# Mutations in an antibody Fv against a bacterial Hpt domain-containing protein

Target, a bacterial Hpt domain-containing protein: MENPIASSIQHVNRARLDEIGMGDPAFTAEIIEIMLEDGATRVKNIRAACNSGFFEEAGKLAHSLKGAALNVGASELANLCAVIDETVRKRGLPCPDELVGSIEKEFTIVADELNKIKCELSA

Starting antibody Fv: VH: EVQLVESGGGVVQPGGSLRLSCAASGFTFSESIMHWVRQAPGKGLEWVSVINSGGSIKYYADSVKGRFSISRDDSKNSLYLQMNSLRTEDTALYYCAKLQLRADRDTFTIVKNLDVWGQGTTVTVSS VL: QSVLTQPPSASGTPGQRVTISCSGSSSNIRNDGINWYQQLPGTAPKLLIYSNNKRPSGVPDRFSGSKSGTSASLAISGLQSEDEADYYCAAFHVGIGLVFGGGTKLTVL

The two are predicted to dock like this:
């Protein structure tokens, strides 16, 4: 229910994010903004596609979100996206509701961490 | 037109010092990430150093760490390389180069490359 | 440190297809994307290929790149005499540093 060590566990690998941002705070902030805006849209669209039975579309959206997750050092989110894509496109199975819920929950955690990092980069 | 022009090369004895400059035009220098790359006579390209926008982050090749210092002056659109304790193996043509860095929103991919190079300035370290 | 290995030379006749290899190691560098630079005699290097297989504006489509695992390849089809140059592969490694291959001198016979 509670995540008793969530404050000490980082879902965004800051060193990886800084590496991807090429050590440039302005570019790193740009990467974060893309993830916060376009990533949120893709999470909503994954849910909508799964609810409507458009599983191949959900898989394509998940594959795209996996790439974005890796670019912000969010390896847990990237792994969840890979599992959805494999389930629907490789195995031809429906989207599991629990897995989509896990993506939504993980994205919220990642987004909160990214917002904190963005604020630090503004300083 | 985007241009980079290096200067400050010359002949110096081992142990000496030299300061290279790179004058930039045609782009917003203060937002750029800039590199130094060198090429010894008859040899290949060797990366030397990088400085981020704003100058807070600097990296160096192992062969020059502790001897070379990269810097920038955004008010003059200029990049610098201070070279101290020079050795004969530092003899090279020194290029400055601009990093092209952008994120593709559609594919979530990062584009990075050295898209603009100067003509170079020659440094010769000999007794 | 990180090493990118290229053959020191390659050659071909006009109209032929030539390939230049670049071998790296995953142990010392992150292989995100391979760039290729062309250096014509007496000139500065010029970006030829970026992100493994993409061409900047102005680079003819007879230049192409590919990557598989820790190896990359530059291919030049329809070889022309003005393609005689040195060719360097390059990769970014941890942080914002850069590694160049040793270079390949291409001779057009």
């Amino acid at each position: 229910m509670e995540n008793p060590i969530a404050s000490s566990i980082q879902h965004v690998n800051r060193a990886r994010l800084d590496e991807i941002g090429m050590g440039d705070p302005a570019f790193t902030a740009e990467i974060i903004e893309i993830m916060l805006e376009d990533g949120a849209t893709r999470v909503k669209n994954i849910r909508a596609a799964c609810n409507s039975g458009f599983f191949e579309e959900a898989g394509k959206l998940a594959h795209s979100l996996k790439g974005a997750a890796l670019n912000v050092g969010a390896s847990e989110l990237a792994n969840l996206c890979a599992v959805i894509d494999e389930t629907v496109r490789k195995r031809g199975l429906p989207c599991p509701d629990e897995l989509v819920g896990s993506i939504e929950k993980e994205f919220t955690i990642v987004a909160d961490e990214l917002n904190k990092i963005k604020c630090e980069l503004s300083a | 037109e985007v241009q980079l022009v290096e200067s400050g090369g010359g002949v110096v004895q081992p142990g000496g010092s030299l300061r290279l400059s790179c004058a930039a035009s045609g782009f917003t220098f203060s937002e750029s990430i800039m590199h130094w790359v060198r090429q010894a006579p008859g040899k290949g390209l060797e990366w030397v150093s990088v400085i981020n926008s704003g100058g807070s982050i600097k990296y160096y090749a192992d062969s020059v760490k502790g001897r070379f210092s990269i810097s920038r002056d955004d008010s003059k659109n200029s990049l610098y390389l201070q070279m101290n304790s020079l050795r004969t193996e530092d003899t090279a043509l020194y290029y400055c180069a601009k990093l092209q860095l952008r994120a593709d929103r559609d594919t979530f991919t990062i584009v990075k490359n050295l898209d603009v190079w100067g003509q170079g300035t020659t440094v010769t370290v000999s007794s | 440190q990180s090493v990118l290995t290229q053959p020191p030379s390659a050659s071909g006749t006009p109209g032929q297809r030539v390939t230049i290899s670049c071998s790296g190691s995953s142990s010392n560098i992150r292989n995100d994307g391979i760039n290729w630079y062309q250096q014509l005699p007496g000139t500065a290097p010029k970006l030829l290929i970026y992100s493994n297989n993409k061409r900047p504006s102005g680079v003819p489509d007879r230049f192409s790149g590919s990557k598989s695992g820790t190896s990359a390849s530059l291919a030049i089809s329809g070889l022309q005499s003005e393609d005689e140059a040195d060719y360097y592969c390059a990769a970014f490694h941890v942080g914002i540093g850069l590694v160049f291959g040793g270079g390949t001198k291409l001779t057009v016979l």

The site is largely helical, with a loop at target M22, G23 and D24. Heavy CDR-H3 covers the hydrophobic target residues F27, I31 and I34 and reaches the acidic E37 and D38, while both antibody chains meet the loop. Numbering runs sequentially along each chain. All structures and binding changes described here are computational predictions rather than observations.

## Trial 1: heavy F to Q at position 108

The modelled interface deteriorates sharply from the starting design, the initial running best. Heavy F108, in CDR-H3, packs against target I34, D38, R42 and A68, and its backbone hydrogen-bonds to target N71. The variant has no reliable pose, but polar glutamine probably replaces this nonpolar packing poorly.

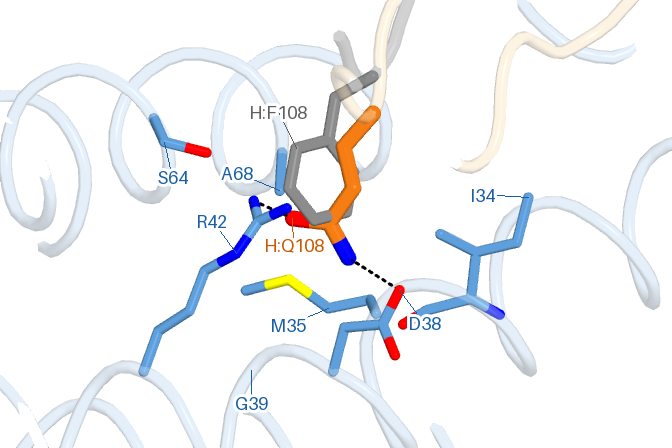
Heavy F to Q at position 108 near target I34, D38, R42 and A68, with the old side chain gray, the new one orange and the target blue. These views use one predicted model apiece and draw its polar contacts as dashes; the text follows the consensus of the predictions, so the two can differ.

## Trial 2: heavy S to K at position 53, D to N at 106 and F to W at 108

These mutations make the modelled interface deteriorate. Heavy S53, in CDR-H2, hydrogen-bonds to target D24, while heavy D106 only grazes target R42. Lysine may be too long for the former contact, or tryptophan too bulky at 108, but the pose is uncertain and no mutation is isolated.

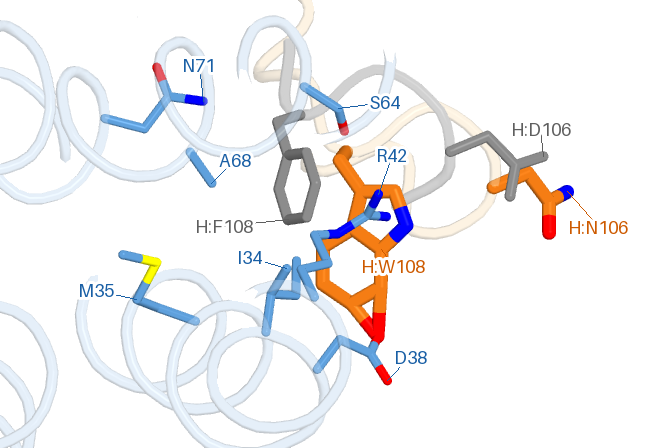
Heavy F to W at position 108 and D to N at 106, near target I34, D38 and R42.

## Trial 3: heavy L to I at position 101, F to M at 108 and T to R at 109

The modelled interface deteriorates. Within CDR-H3, heavy L101 rests on target M22 and F27, and heavy T109 brushes target N71. The mutations reshape two hydrophobic side chains and add a large cation. Without a dependable pose, their effects cannot be separated.

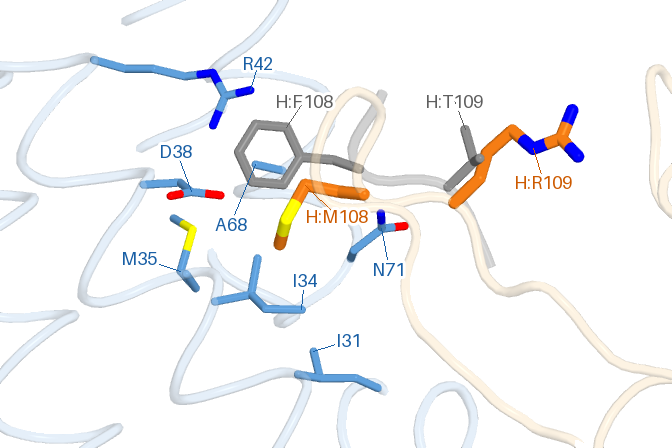
Heavy F to M at position 108 and T to R at 109, near target I34, D38 and N71.

## Trial 4: heavy F to M at position 108 and K to E at 112, light I to Y at 96

A large deterioration of the modelled interface follows. Heavy K112 (CDR-H3) and light I96 (CDR-L3) both lie against target M22, so the mutations reverse a charge and add a ring beside the same methionine. The new contacts cannot be established.

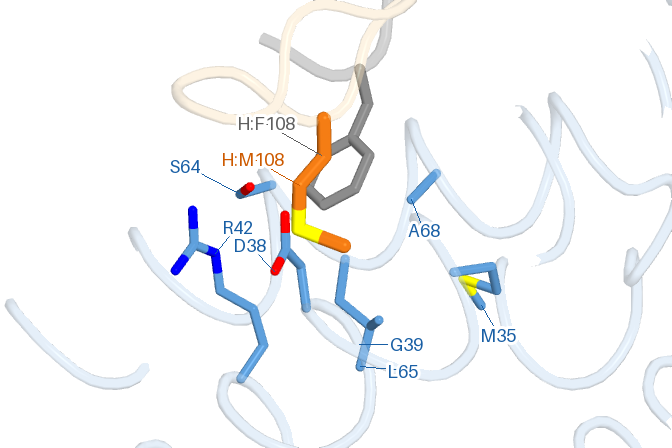
Heavy F to M at position 108 near target M35, D38, R42 and A68.

## Trial 5: light H to R at position 93

This mutation causes the modelled interface to deteriorate. Light H93, in CDR-L3, makes only glancing contact with target E19. Arginine could in principle pair with that glutamate, but no convincing pose emerges, and the contacts leave the loss unexplained.

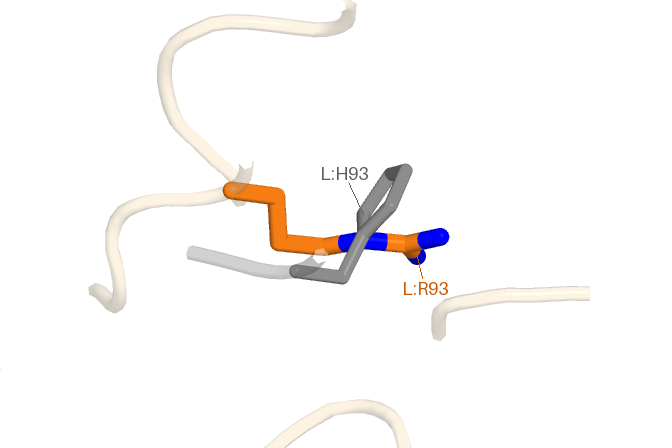
Light H to R at position 93, with no target residue close enough to be drawn.

## Trial 6: heavy I to L at position 110

The modelled interface deteriorates greatly. Heavy I110, in CDR-H3, nestles among target I20, F27, I31 and N71, whereas the leucine variant cannot be placed confidently. Since the two residues are isomers, this patch or the loop's conformation probably depends on where the side chain branches.

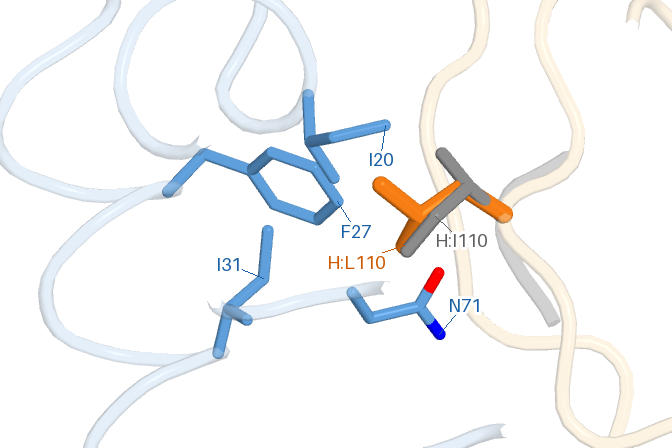
Heavy I to L at position 110, laid onto the earlier design's pose, near target I20, F27, I31 and N71.

## Trial 7: heavy F to M at position 108, light I to Y at 96

The modelled interface improves, and this pair becomes the running best. Heavy M108 retains the phenylalanine's contacts and adds target M35 and G39, perhaps because a flexible, nonpolar chain follows the surface more closely. Light Y96 keeps target M22 and also reaches E19. The gain comes despite heavy I33 and S53 losing target D24, and light F92 losing target M22.

Neither mutation is isolated. However, trial 4 differs only by heavy K to E at position 112, which accounts for the large loss there. Repulsion from nearby target acids is one possible reason.

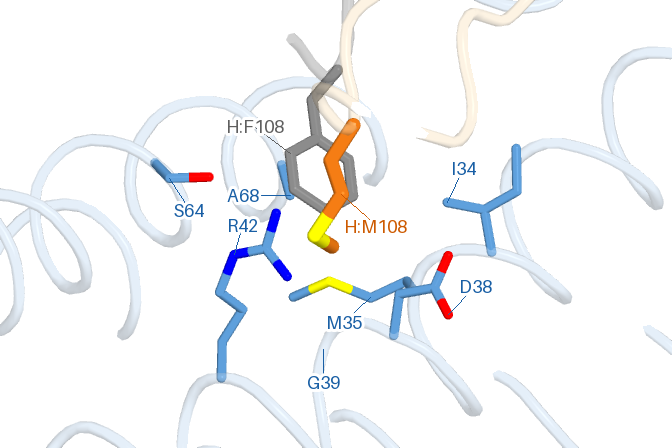
Heavy F to M at position 108 near target I34, M35, G39 and A68.

## Trial 8: heavy A to P at position 103

With proline, the modelled interface improves, and the mutation is carried forward. Heavy A103 touches target F27 and E30; the proline ring adds I34 and may stiffen CDR-H3. Elsewhere, light Y96 gains packing and a hydrogen bond to the backbone at target I20. Heavy I57 gains target M22 as heavy L101 leaves it, and heavy M108 loses its backbone bond to target N71.

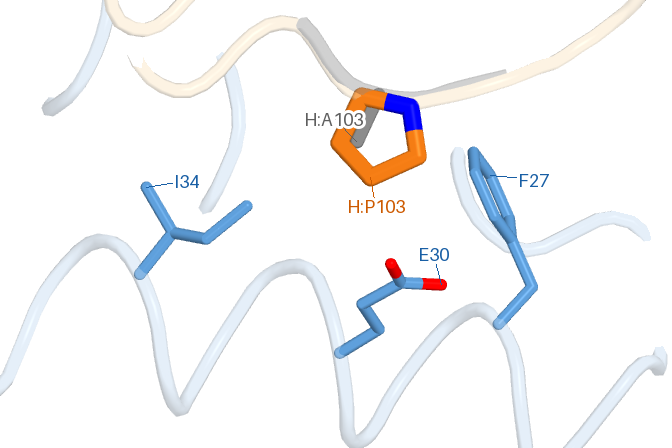
Heavy A to P at position 103 near target F27, E30 and I34.

## Trial 9: heavy L to F at position 101, light G to P at 95

The result is a steep deterioration in the modelled interface. Heavy L101 now rests only on target F27, and light G95 skims target E19. Phenylalanine might crowd the site, or proline might distort CDR-L3 beside light Y96. No trustworthy pose distinguishes these possibilities.

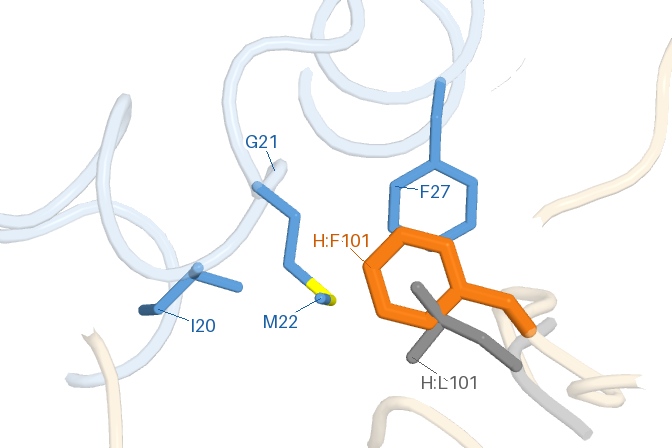
Heavy L to F at position 101 near target I20, M22 and F27.

## Trial 10: heavy L to R at position 101, light G to D at 33 and V to D at 94

The modelled interface improves, and all three mutations join the running best. Heavy R101 preserves the packing on target F27 while adding a salt bridge to D24 and a hydrogen bond to the G21 backbone. Arginine's nonpolar stem and charged tip seem suited to this mixed surface. Light position 94 exchanges packing on target E19 for a salt bridge to R16. Light position 33, in CDR-L1, has no stable target contact before or after. Individual contributions remain unresolved.

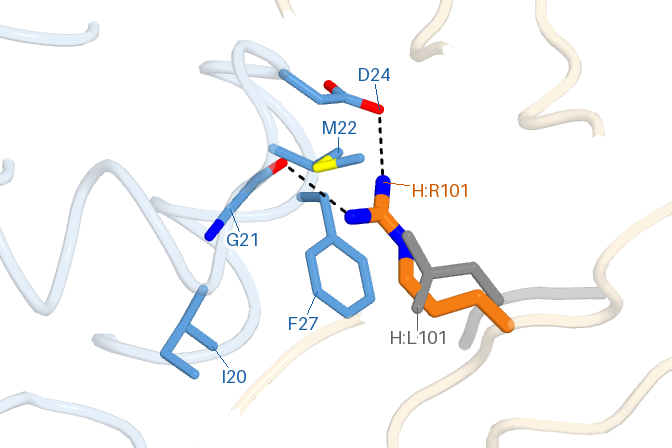
Heavy L to R at position 101 near target G21, D24 and F27.

## Trial 11: heavy V to F at position 50, R to K at 105 and I to S at 110

Here the modelled interface deteriorates severely, leaving no reliable pose. Heavy V50, in CDR-H2, touches target M22, and heavy R105 lies on target I34 while bridging to E37 and D38. Phenylalanine adds bulk, lysine offers fewer hydrogen bonds, and serine gives up hydrophobic surface beside target F27 and I31. Any could contribute.

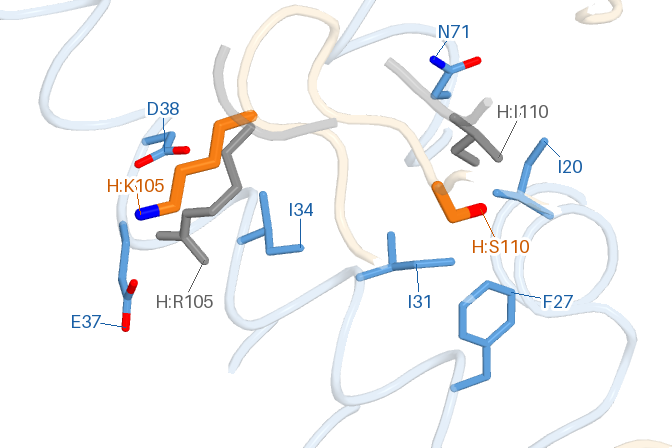
Heavy R to K at position 105 and I to S at 110, near target F27, I31, E37 and D38.

## Trial 12: heavy N to V at position 52 and Y to R at 59, light D to Q at 94

The modelled interface deteriorates by a wide margin. In CDR-H2, heavy V52 still touches target M22 but cannot reproduce the asparagine's hydrogen bond to its backbone. Heavy R59 loses the tyrosine's packing on target M22, and neutral light Q94 forfeits the bridge to target R16, merely brushing E19. Light Y96 also releases target I20, so the loss may have several sources.

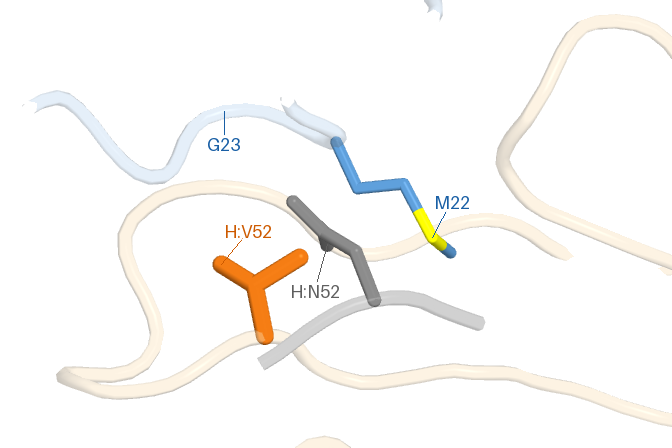
Heavy N to V at position 52 near target M22 and G23.

## Trial 13: heavy N to Y at position 52

This mutation alone makes the modelled interface deteriorate sharply. Like valine, tyrosine packs against target M22 without the backbone hydrogen bond. Heavy L99 gains target M22, but heavy I57 loses it, and the bonds from heavy R101 to target G21 and light D94 to target R16 disappear. The compact amide of asparagine probably helps position the target loop.

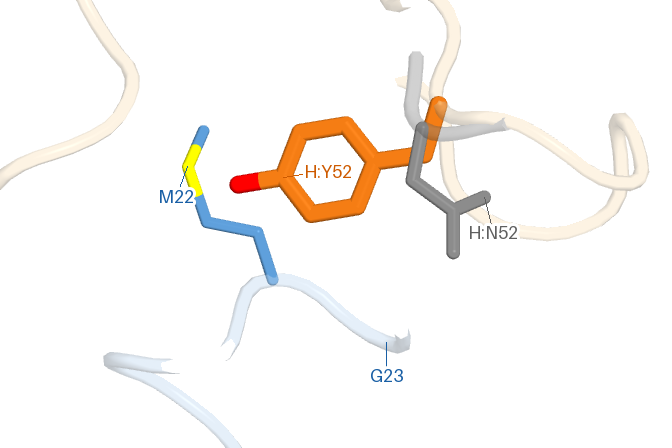
Heavy N to Y at position 52 near target M22 and G23.

## Trial 14: light R to G at position 30

The modelled interface is essentially unchanged, and the running best stands. Neither residue at this CDR-L1 position contacts the target consistently. The bridge from light D94 to target R16 disappears, suggesting that it contributes little.

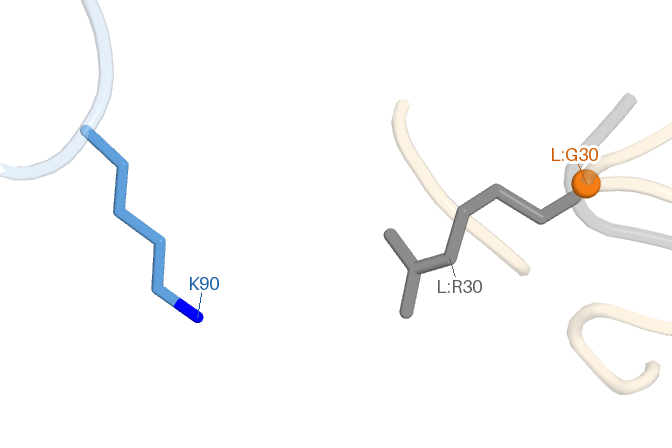
Light R to G at position 30 with target K90.

## Trial 15: heavy P to S at position 103 and R to T at 105

Together, these bring a large deterioration of the modelled interface. Serine removes the ring that lies on target F27, E30 and I34, and short, neutral threonine cannot form salt bridges to target E37 and D38. Both plausibly matter, although the pose is unresolved.

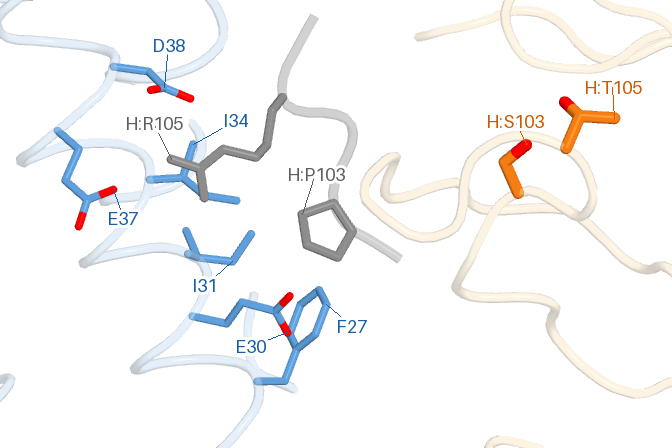
Heavy P to S at position 103 and R to T at 105, laid onto the earlier design's pose, near target F27, I34, E37 and D38.

## The final design and the target's preferences

The overall best comes from trial 10 and includes the mutations of trials 7 and 8. Its modelled interface is confidently predicted and greatly improved over the start.

Final Fv: VH: EVQLVESGGGVVQPGGSLRLSCAASGFTFSESIMHWVRQAPGKGLEWVSVINSGGSIKYYADSVKGRFSISRDDSKNSLYLQMNSLRTEDTALYYCAKLQRRPDRDTMTIVKNLDVWGQGTTVTVSS VL: QSVLTQPPSASGTPGQRVTISCSGSSSNIRNDDINWYQQLPGTAPKLLIYSNNKRPSGVPDRFSGSKSGTSASLAISGLQSEDEADYYCAAFHDGYGLVFGGGTKLTVL

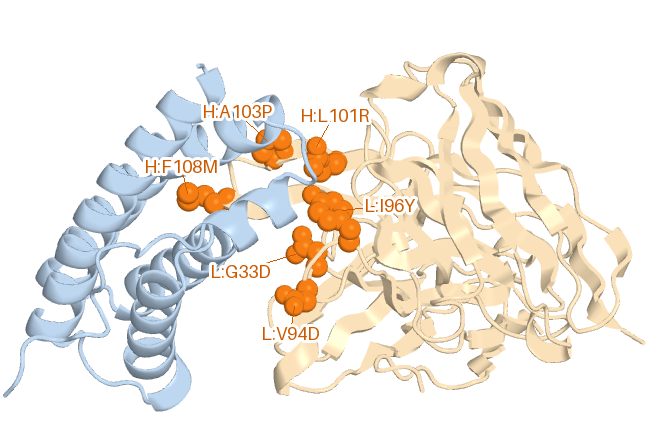
The final complex, with the target pale blue, the binder pale orange and side chains that differ from the start as orange spheres.

The predictions favor closely fitted nonpolar side chains over the target's helices: proline at heavy 103, isoleucine at heavy 110, and methionine at heavy 108, whose gain is seen only alongside light Y96. The best design places arginines at heavy 101 and 105 against target D24, E37 and D38. Around target M22, it combines packing with hydrogen bonds to the target backbone from heavy N52, heavy R101 and light Y96.

Mutations to avoid, according to the predictions, are glutamine at heavy 108, leucine at heavy 110, glutamate at heavy 112, tyrosine at heavy 52 and arginine at light 93. Hydrophobicity or complementary charge alone appears insufficient, and each side chain also needs a shape that fits its part of the site.